# Mutating a nanobody against an ARC6 IMS domain-containing protein

The target is an ARC6 IMS domain-containing protein from Mesangiospermae.

Target sequence: MLKVWTDRAAEIERHGWFWEYTLSDVTIDSITVSMDGRRATVEATIEEVGQLTDVTDPKNNDSYDRKYTARYEMSYSRSGGWRITEGAVLRS

Starting nanobody, numbered sequentially along the chain: QVQLQESGGGLVQPGGSLRLSCAASGSTDDIILSGWYRQAPGKQREQVATITLGGGAKYADSVKGRFTISRDNAKNTVYLQMNSLKPEDTAVYYCNAFSLLLVGFYSESWGQGTQVTVSS

Folding the sequences together gives this model.
Amino acid sequence: MLKVWTDRAAEIERHGWFWEYTLSDVTIDSITVSMDGRRATVEATIEEVGQLTDVTDPKNNDSYDRKYTARYEMSYSRSGGWRITEGAVLRS
Amino acid sequence: QVQLQESGGGLVQPGGSLRLSCAASGSTDDIILSGWYRQAPGKQREQVATITLGGGAKYADSVKGRFTISRDNAKNTVYLQMNSLKPEDTAVYYCNAFSLLLVGFYSESWGQGTQVTVSS
Repeated sequence: MLKVWTDRAAEIERHGWFWEYTLSDVTIDSITVSMDGRRATVEATIEEVGQLTDVTDPKNNDSYDRKYTARYEMSYSRSGGWRITEGAVLRS
Repeated sequence: QVQLQESGGGLVQPGGSLRLSCAASGSTDDIILSGWYRQAPGKQREQVATITLGGGAKYADSVKGRFTISRDNAKNTVYLQMNSLKPEDTAVYYCNAFSLLLVGFYSESWGQGTQVTVSS
């Protein structure tokens, strides 16, 4: 069974901040699939860039680089295909 | 996961000053935007000031020139210096941190709030 939490908008977005995300590189370190083929654990090393834009004053714009290893738990369903059910940063 | 603790609130006379502190603990390396919000009884919570990791600061019009947000990264602490306080600044002040999690995901953390009362 899959439970999906809908993220609500971050408070900052209601106050004129705009967030952009760029995935620079992904390396799949491992994939482990359950015996029944319906669950998988994926570990990946992620390089990404995030950019904050202040729509009222661009002098406040900022950007962030990160590289980290993450673990994703995934589930398969016929109607939805593979979906991420859980994620965690292992190290960064 | 970030835990935030506010301090520095209190009772002050109009025209006075207070300095609020917001100490962060936990996964503080992932915080990219911090801010102060306030809520007076019967009103909606409003943004007072924000500061990015790079130091860019933004203020509500009602506090520009009177309040200053700053950050001490070594202490993982964000400050709000409040000068020329007015009765309408009376509110519970909350700090907020916006953190990156996984690929494009983020979280917000809130403190418990600290009361600021401006009254003679």

All structures and binding effects described here are predicted by computation, not measured in a laboratory.

## G56K + K58N + L100Y

In the binder's CDR2, G56 grazes target N60, while K58 lies against target W17, hydrogen-bonds to the H15 backbone and forms a salt bridge with D54. In CDR3, L100 rests on target W19 and R66.

Predicted binding moves downward relative to the parent, the best design so far. The candidate cannot be placed reliably on the target. Losing the salt bridge may matter, since asparagine is short and neutral.

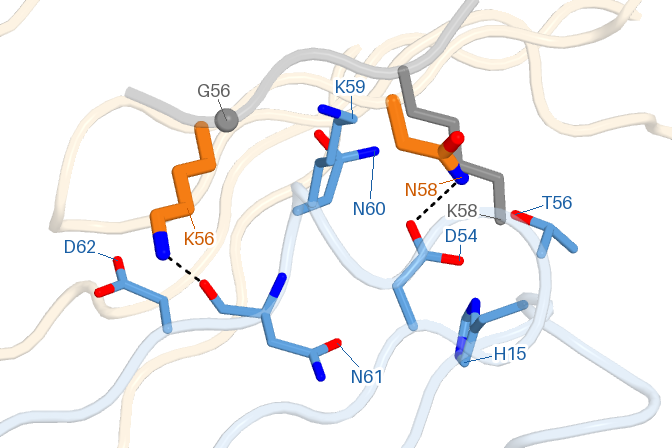
K58N and G56K near target H15, D54 and N60, with old side chains gray, new ones orange and target residues blue. Throughout, dashed lines are the polar contacts of just the one model drawn; the text follows the consensus of the predictions, so the two can differ.

## K58A + G104D

This candidate replaces the salt-bridging K58 again, along with G104 in CDR3, which brushes target W19, Y21 and E48.

Benchmarked against the parent, it ranks lower for predicted binding, again without a dependable pose. Alanine cannot pair with target D54, and the new aspartate could repel target E48.

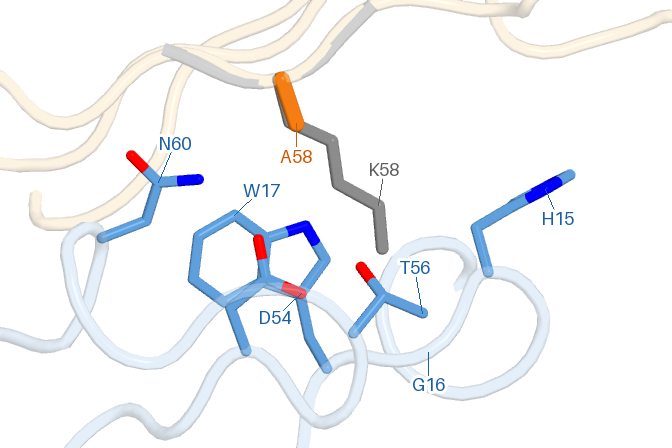
K58A, laid onto the parent's pose, near target H15, W17 and D54.

## L102M + E108D

Both positions are in CDR3. L102 sits against target Y72 and G87 through V89, while E108 touches target E11 and hydrogen-bonds to its backbone.

The modelled complex shows improved binding, and this candidate becomes the parent. The pose shifts, and M102 adds target Y68 and A70 to leucine's contacts. D108 hydrogen-bonds to target H15, though it lies near the like-charged E11. Flexible methionine may fit the aromatic patch better, but the two mutations share the credit.

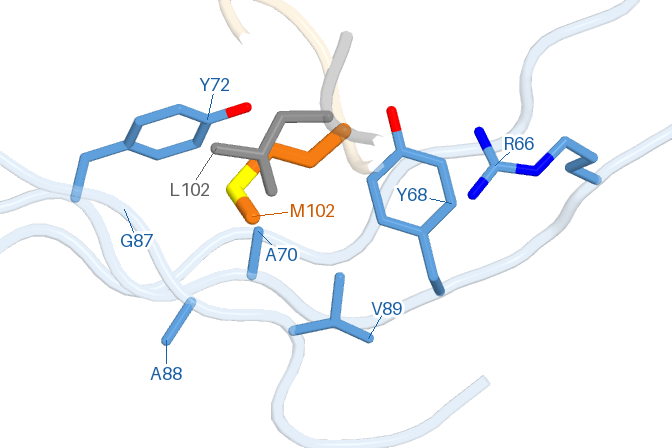
L102M among target Y68, A70, Y72 and V89.

## G104D + S107I

In the new parent, G104 only skims target V4, and S107, also in CDR3, has no lasting contact.

The pair is predicted to reduce affinity. D104 meets target W5, while I107 stays unengaged. Placing a charge against a tryptophan may cost favorable contact with water, or the loop may need glycine's flexibility.

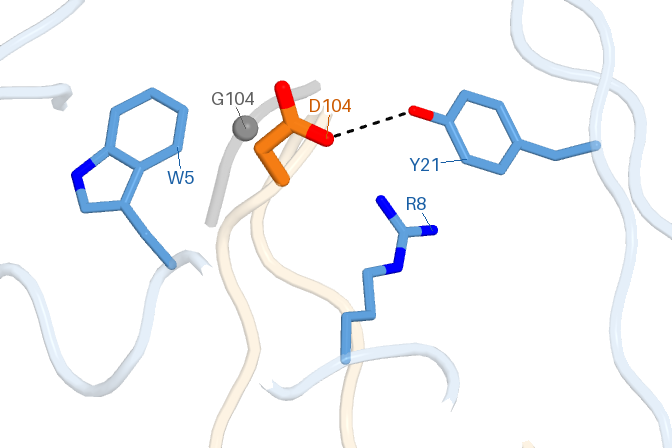
G104D near target W5, R8 and Y21.

## D30L + L53R + L101I

D30 in CDR1 forms a salt bridge with target R66. L53 in CDR2 and L101 in CDR3 make backbone hydrogen bonds to target D62 and R66, respectively.

The target is expected to be bound better than by the parent, so all three mutations carry forward. R53 and I101 keep those backbone bonds, and L30 only grazes target R66. The contacts do not explain the gain, but the salt bridge appears dispensable.

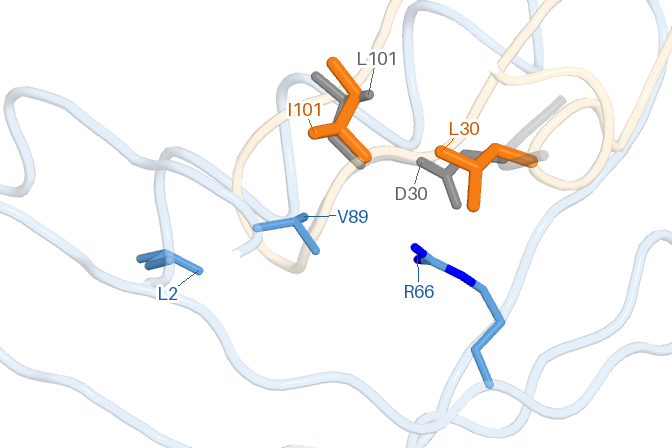
L101I and D30L near target L2, R66 and V89.

## A57Y + D108I

A57 in CDR2 hydrogen-bonds through its backbone to target N60. D108 bonds to target H15 and sits near E11.

This binder is predicted to be looser than the parent. Y57 keeps the backbone bond without adding contacts, and I108 leans on target E11 but loses the H15 bond. Hydrogen bonding at 108 may be worth more than relief from charge repulsion.

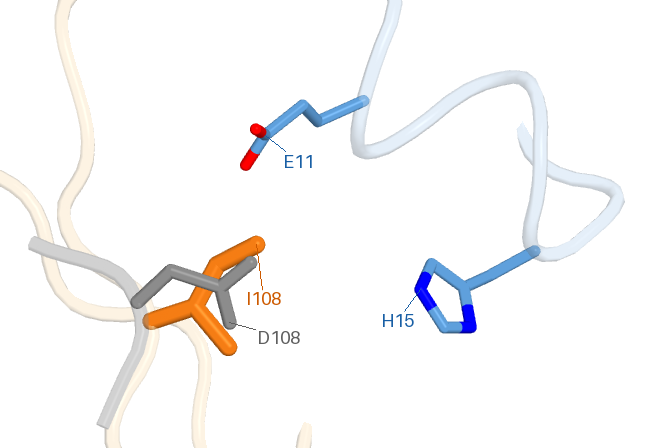
D108I beside target E11 and H15.

## L33Q + G54S

L33 in CDR1 lies against target W17, and the backbone of G54 in CDR2 bonds to target D62.

Predicted binding falls below the parent's. Q33 gains a hydrogen bond to target W17 and S54 keeps its backbone bond, but binder T50 loses its own bond to W17, and binder I32 leaves target L52 and Y64. A polar side chain may disturb this largely hydrophobic cluster.

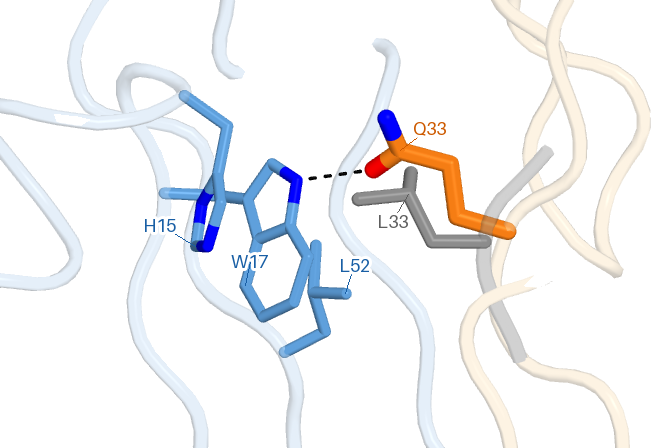
L33Q near target H15, W17 and L52.

## L100P + Y106N

Within CDR3, L100 contacts target W19, Y64 and R66, while Y106 rests against target R8 and E11.

The candidate ranks above the parent for predicted binding and replaces it. P100 keeps target W19 and makes a backbone bond to R66, as binder I101 loses its own; N106 merely brushes target V89. In CDR1, D29 now bonds to target S92 and L30 to R66. Proline's ring restricts the backbone and may hold a favorable loop shape, although Y106N could also contribute.

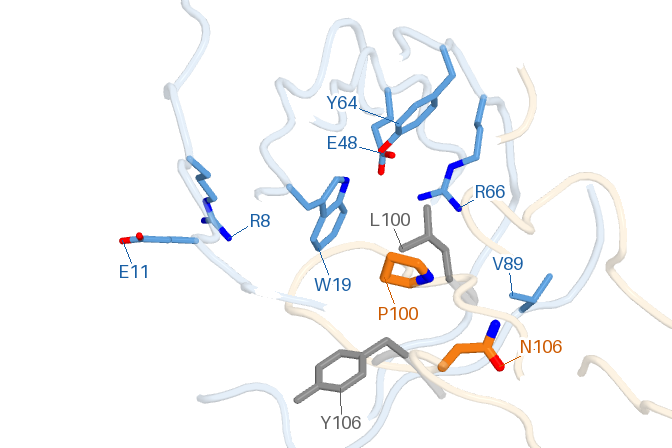
L100P and Y106N with target R8, E11, W19, R66 and V89.

## D29F + P100V

D29 touches and hydrogen-bonds to target S92, while P100 engages target W19 and R66.

The modelled complex shows impaired binding. The pose shifts, F29 finds no stable partner, and V100 keeps target W19 but loses the R66 bond. Binder L30 also leaves target Y68 and V89, suggesting that the old residues help position their neighbors.

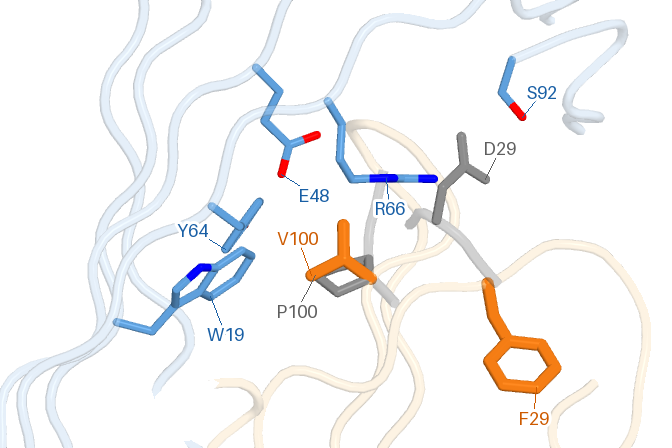
P100V and D29F with target W19, R66 and S92.

## T52L + I101L

T52 in CDR2 contacts target W17 and D62. I101 now nestles among target Y68, Y72 and G87 through V89.

The pair is predicted to reduce affinity sharply. In a shifted pose, the leucine at binder position 52 touches target W17, L52 and N60, while L101 retains only target Y68. Leucine served at 101 in earlier parents, but isoleucine's branching may suit the present fit better. T52L may also be responsible.

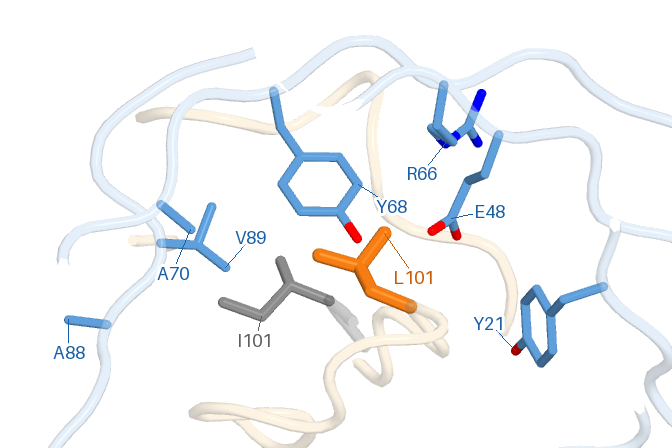
I101L near target Y68, A88 and V89.

## D29Y + F98Q

D29 bonds to target S92, and F98 in CDR3 lies against target I12, R14 and W19.

The target is expected to be bound less well than by the parent. Y29 skims several target residues without bonding to S92, and Q98 trades phenylalanine's contacts for a hydrogen bond to target H15. That bond probably cannot replace a broad aromatic surface.

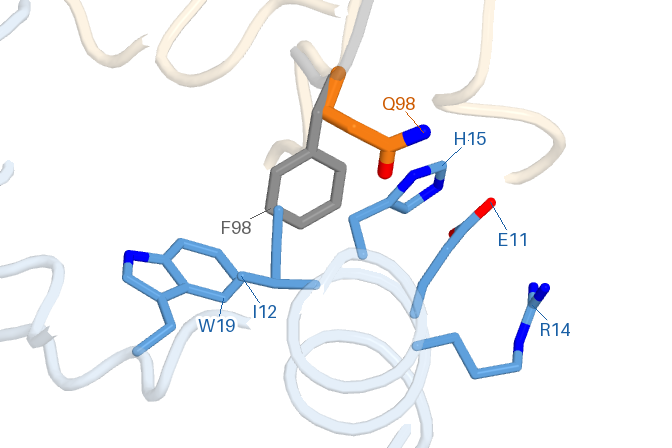
F98Q near target I12, R14, H15 and W19.

## L30H + T50I

L30 makes a backbone bond to target R66 and rests against R66, Y68, V89 and S92. T50 in CDR2 hydrogen-bonds to target W17.

This binder is predicted to be far looser than the parent. The pose shifts, H30 retains only contact with target R66, and I50 touches target H15 and W17 without a hydrogen bond. Losing either leucine's nonpolar fit or threonine's hydroxyl could account for the drop.

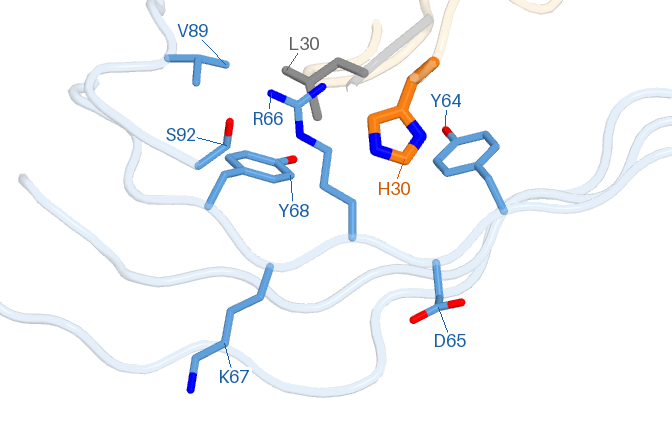
L30H near target R66, Y68, V89 and S92.

## L30S + I101G

Binder L30 and I101 come from different loops, but both contact target Y68 and V89.

Predicted binding drops far below the parent's. S30 makes backbone bonds to target R66 and S92 but loses leucine's packing, and G101 hardly reaches target R66 and Y68. Shrinking both side chains probably leaves their shared hydrophobic patch uncovered.

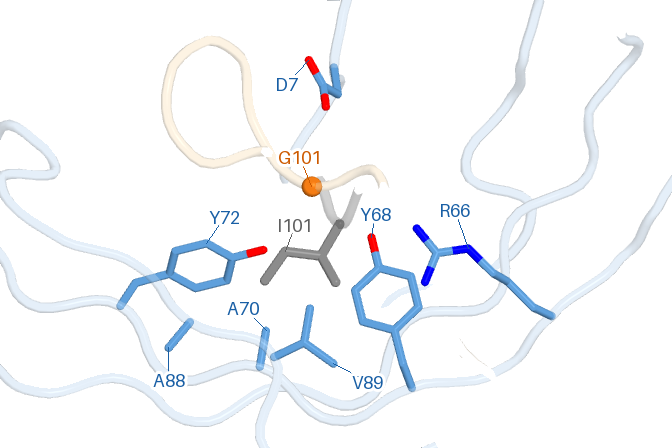
I101G near target R66, Y68, Y72 and V89.

## M102R + D108Y

M102 now contacts target L23, I46 and Y72, with backbone bonds to Y68 and Y72. D108 has come to form a salt bridge with target R14.

The candidate ranks about level with the parent for predicted binding, and the parent stays. R102 lies against target W5 and I46 without those backbone bonds, while Y108 hydrogen-bonds to the target backbone along R8 through I12. A loss at one position may offset a gain at the other.

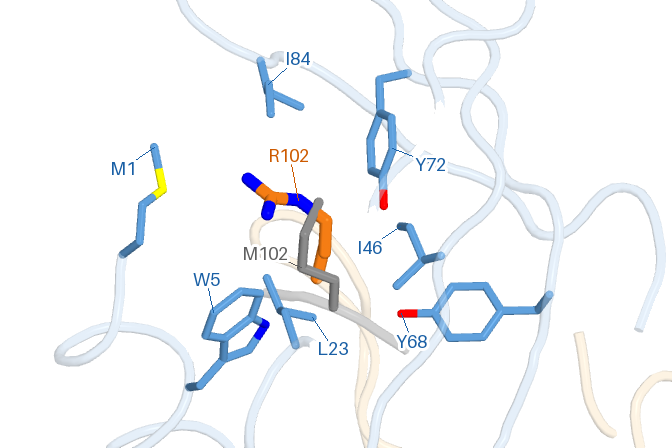
M102R near target W5, L23, I46 and Y72.

## F98Y + V103G

F98 contacts target I12, R14 and W19, while V103 in CDR3 touches target I84.

The modelled complex shows improved binding, making this the new parent. Y98 keeps only target R14, and G103 just grazes target Y21. Elsewhere, binder I32 gains a backbone bond to target Y64, and binder T52 bonds to target D62. The mutated residues touch less, so the benefit may be indirect, perhaps with glycine letting the loops settle.

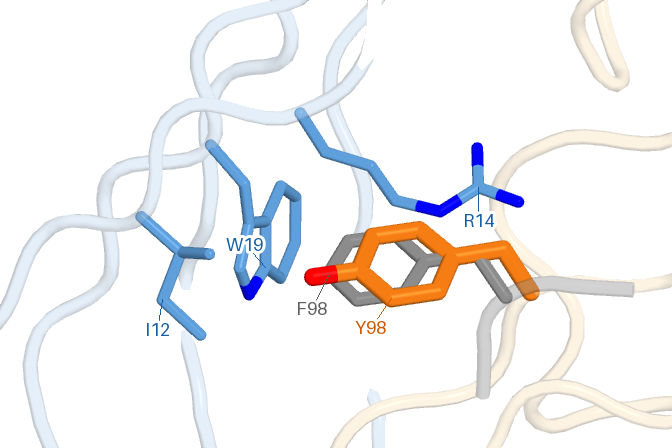
F98Y near target I12, R14 and W19.

## G54Y + P100T + I101W

G54 and P100 make backbone bonds to target D62 and R66, respectively. I101 fits against target Y68, Y72, A88 and V89.

Together, the mutations are predicted to reduce affinity greatly. Y54 touches target D62 but loses the bond. T100 adds a hydrogen bond to target R66, and W101 bonds to the target G87 backbone but leaves Y72. The extra bulk, or the loss of proline's rigidity, may outweigh the new bonds.

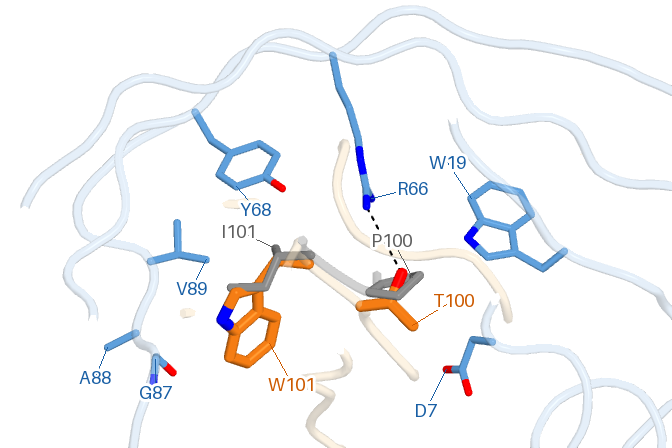
I101W and P100T near target R66, Y68, G87 and V89.

## G54L + G103T

Both glycines gain side chains here. G54 bonds to target D62, and G103 lightly touches target Y21.

The target is expected to be bound less well than by the parent. L54 keeps its bond and T103 only skims target Y21, Y72 and I84, but binder I32 and R53 lose their backbone bonds to target Y64. These loops may need glycine's freedom to align with the target.

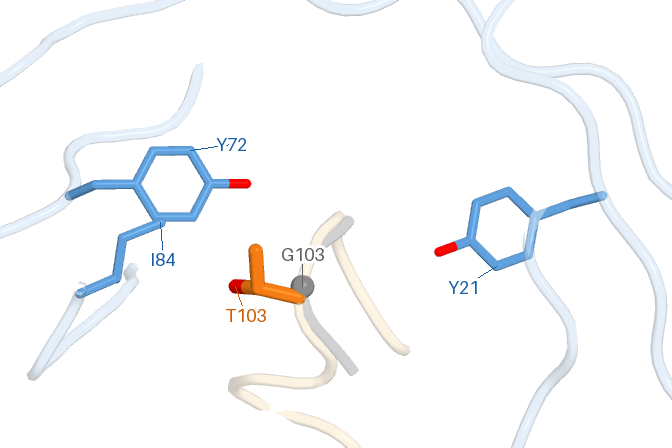
G103T near target Y21, Y72 and I84.

## T50G + F105Y

T50 touches and hydrogen-bonds to target W17. F105 in CDR3 lies along target I84 through G87.

This binder is predicted to be much looser than the parent. Y105 preserves phenylalanine's contacts and adds a bond to the target I84 backbone, whereas G50 scarcely reaches target H15 and W17. Losing threonine is the likelier cause, consistent with the candidate containing T50I, though neither tests that position alone.

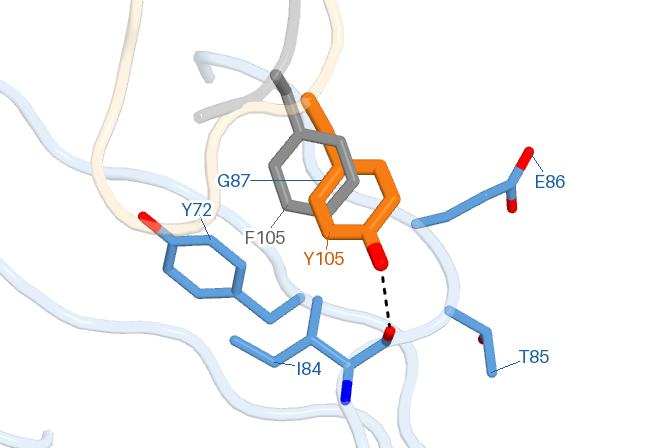
F105Y beside target I84, T85, E86 and G87.

## D29V + Y98K

D29 bonds to target S92, and Y98 rests against target R14.

Predicted binding falls far below the parent's. Neither V29 nor K98 holds a stable contact, and binder L30 slips off target Y68, V89 and S92. Valine cannot replace aspartate's hydrogen bond, and lysine may be repelled by target R14.

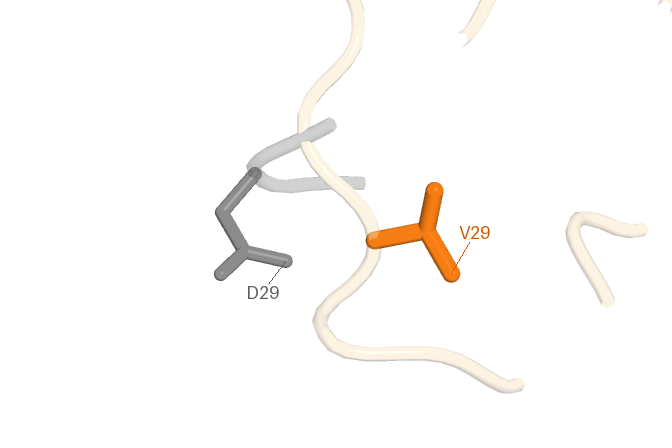
D29V, with the parent laid onto the new pose and no target residue close enough to be drawn.

## The best design

The best design is the F98Y + V103G candidate, which carries D30L + L53R + F98Y + L100P + L101I + L102M + V103G + Y106N + E108D. It is predicted to bind far better than the starting nanobody, with a confidently modelled interface.

Final sequence: QVQLQESGGGLVQPGGSLRLSCAASGSTDLIILSGWYRQAPGKQREQVATITRGGGAKYADSVKGRFTISRDNAKNTVYLQMNSLKPEDTAVYYCNAYSPIMGGFNSDSWGQGTQVTVSS

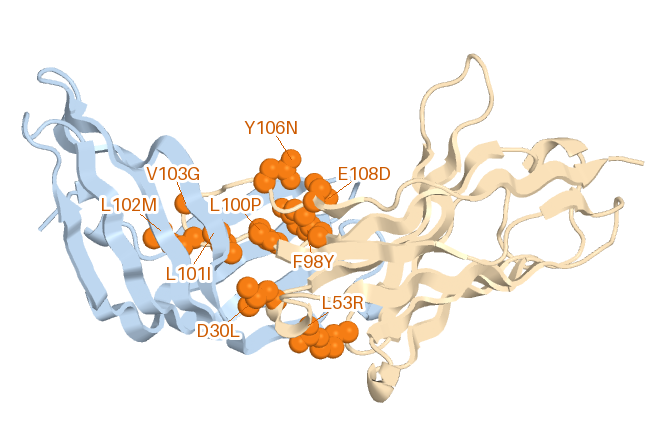
The final complex, with the target pale blue, the binder pale orange and side chains that differ from the start as orange spheres.

## What this target wants from a binder

Mutations were always tested together, so individual preferences remain inferences. The predictions favor medium-sized hydrophobic side chains around target Y68, Y72 and V89: leucine at binder position 30 and isoleucine at 101. Methionine at 102 reaches target W5, L23 and I46, though a candidate with arginine there holds level. Binder F105 covers target I84 through G87.

Around target W17, they favor nonpolar L33, hydrogen-bonding T50 and T52, and a positive K58 paired with target D54. Backbone bonds from binder L30, I32, R53, G54, A57 and P100 secure the target stretch from N60 to R66. Proline at 100 and glycines at 54, 103 and 104 probably support the necessary loop shapes.

The predictions also favor binder D29 for target S92, an aromatic ring at 98 against target R14, and a hydrogen-bonding side chain at 108, such as aspartate paired with R14. They argue against stripping the hydrophobic side chains from 30 or 101, enlarging the loop glycines, removing the hydroxyl at 50, or placing a positive charge at 98. A new hydrogen bond is no guarantee of better predicted binding when neighboring contacts are lost.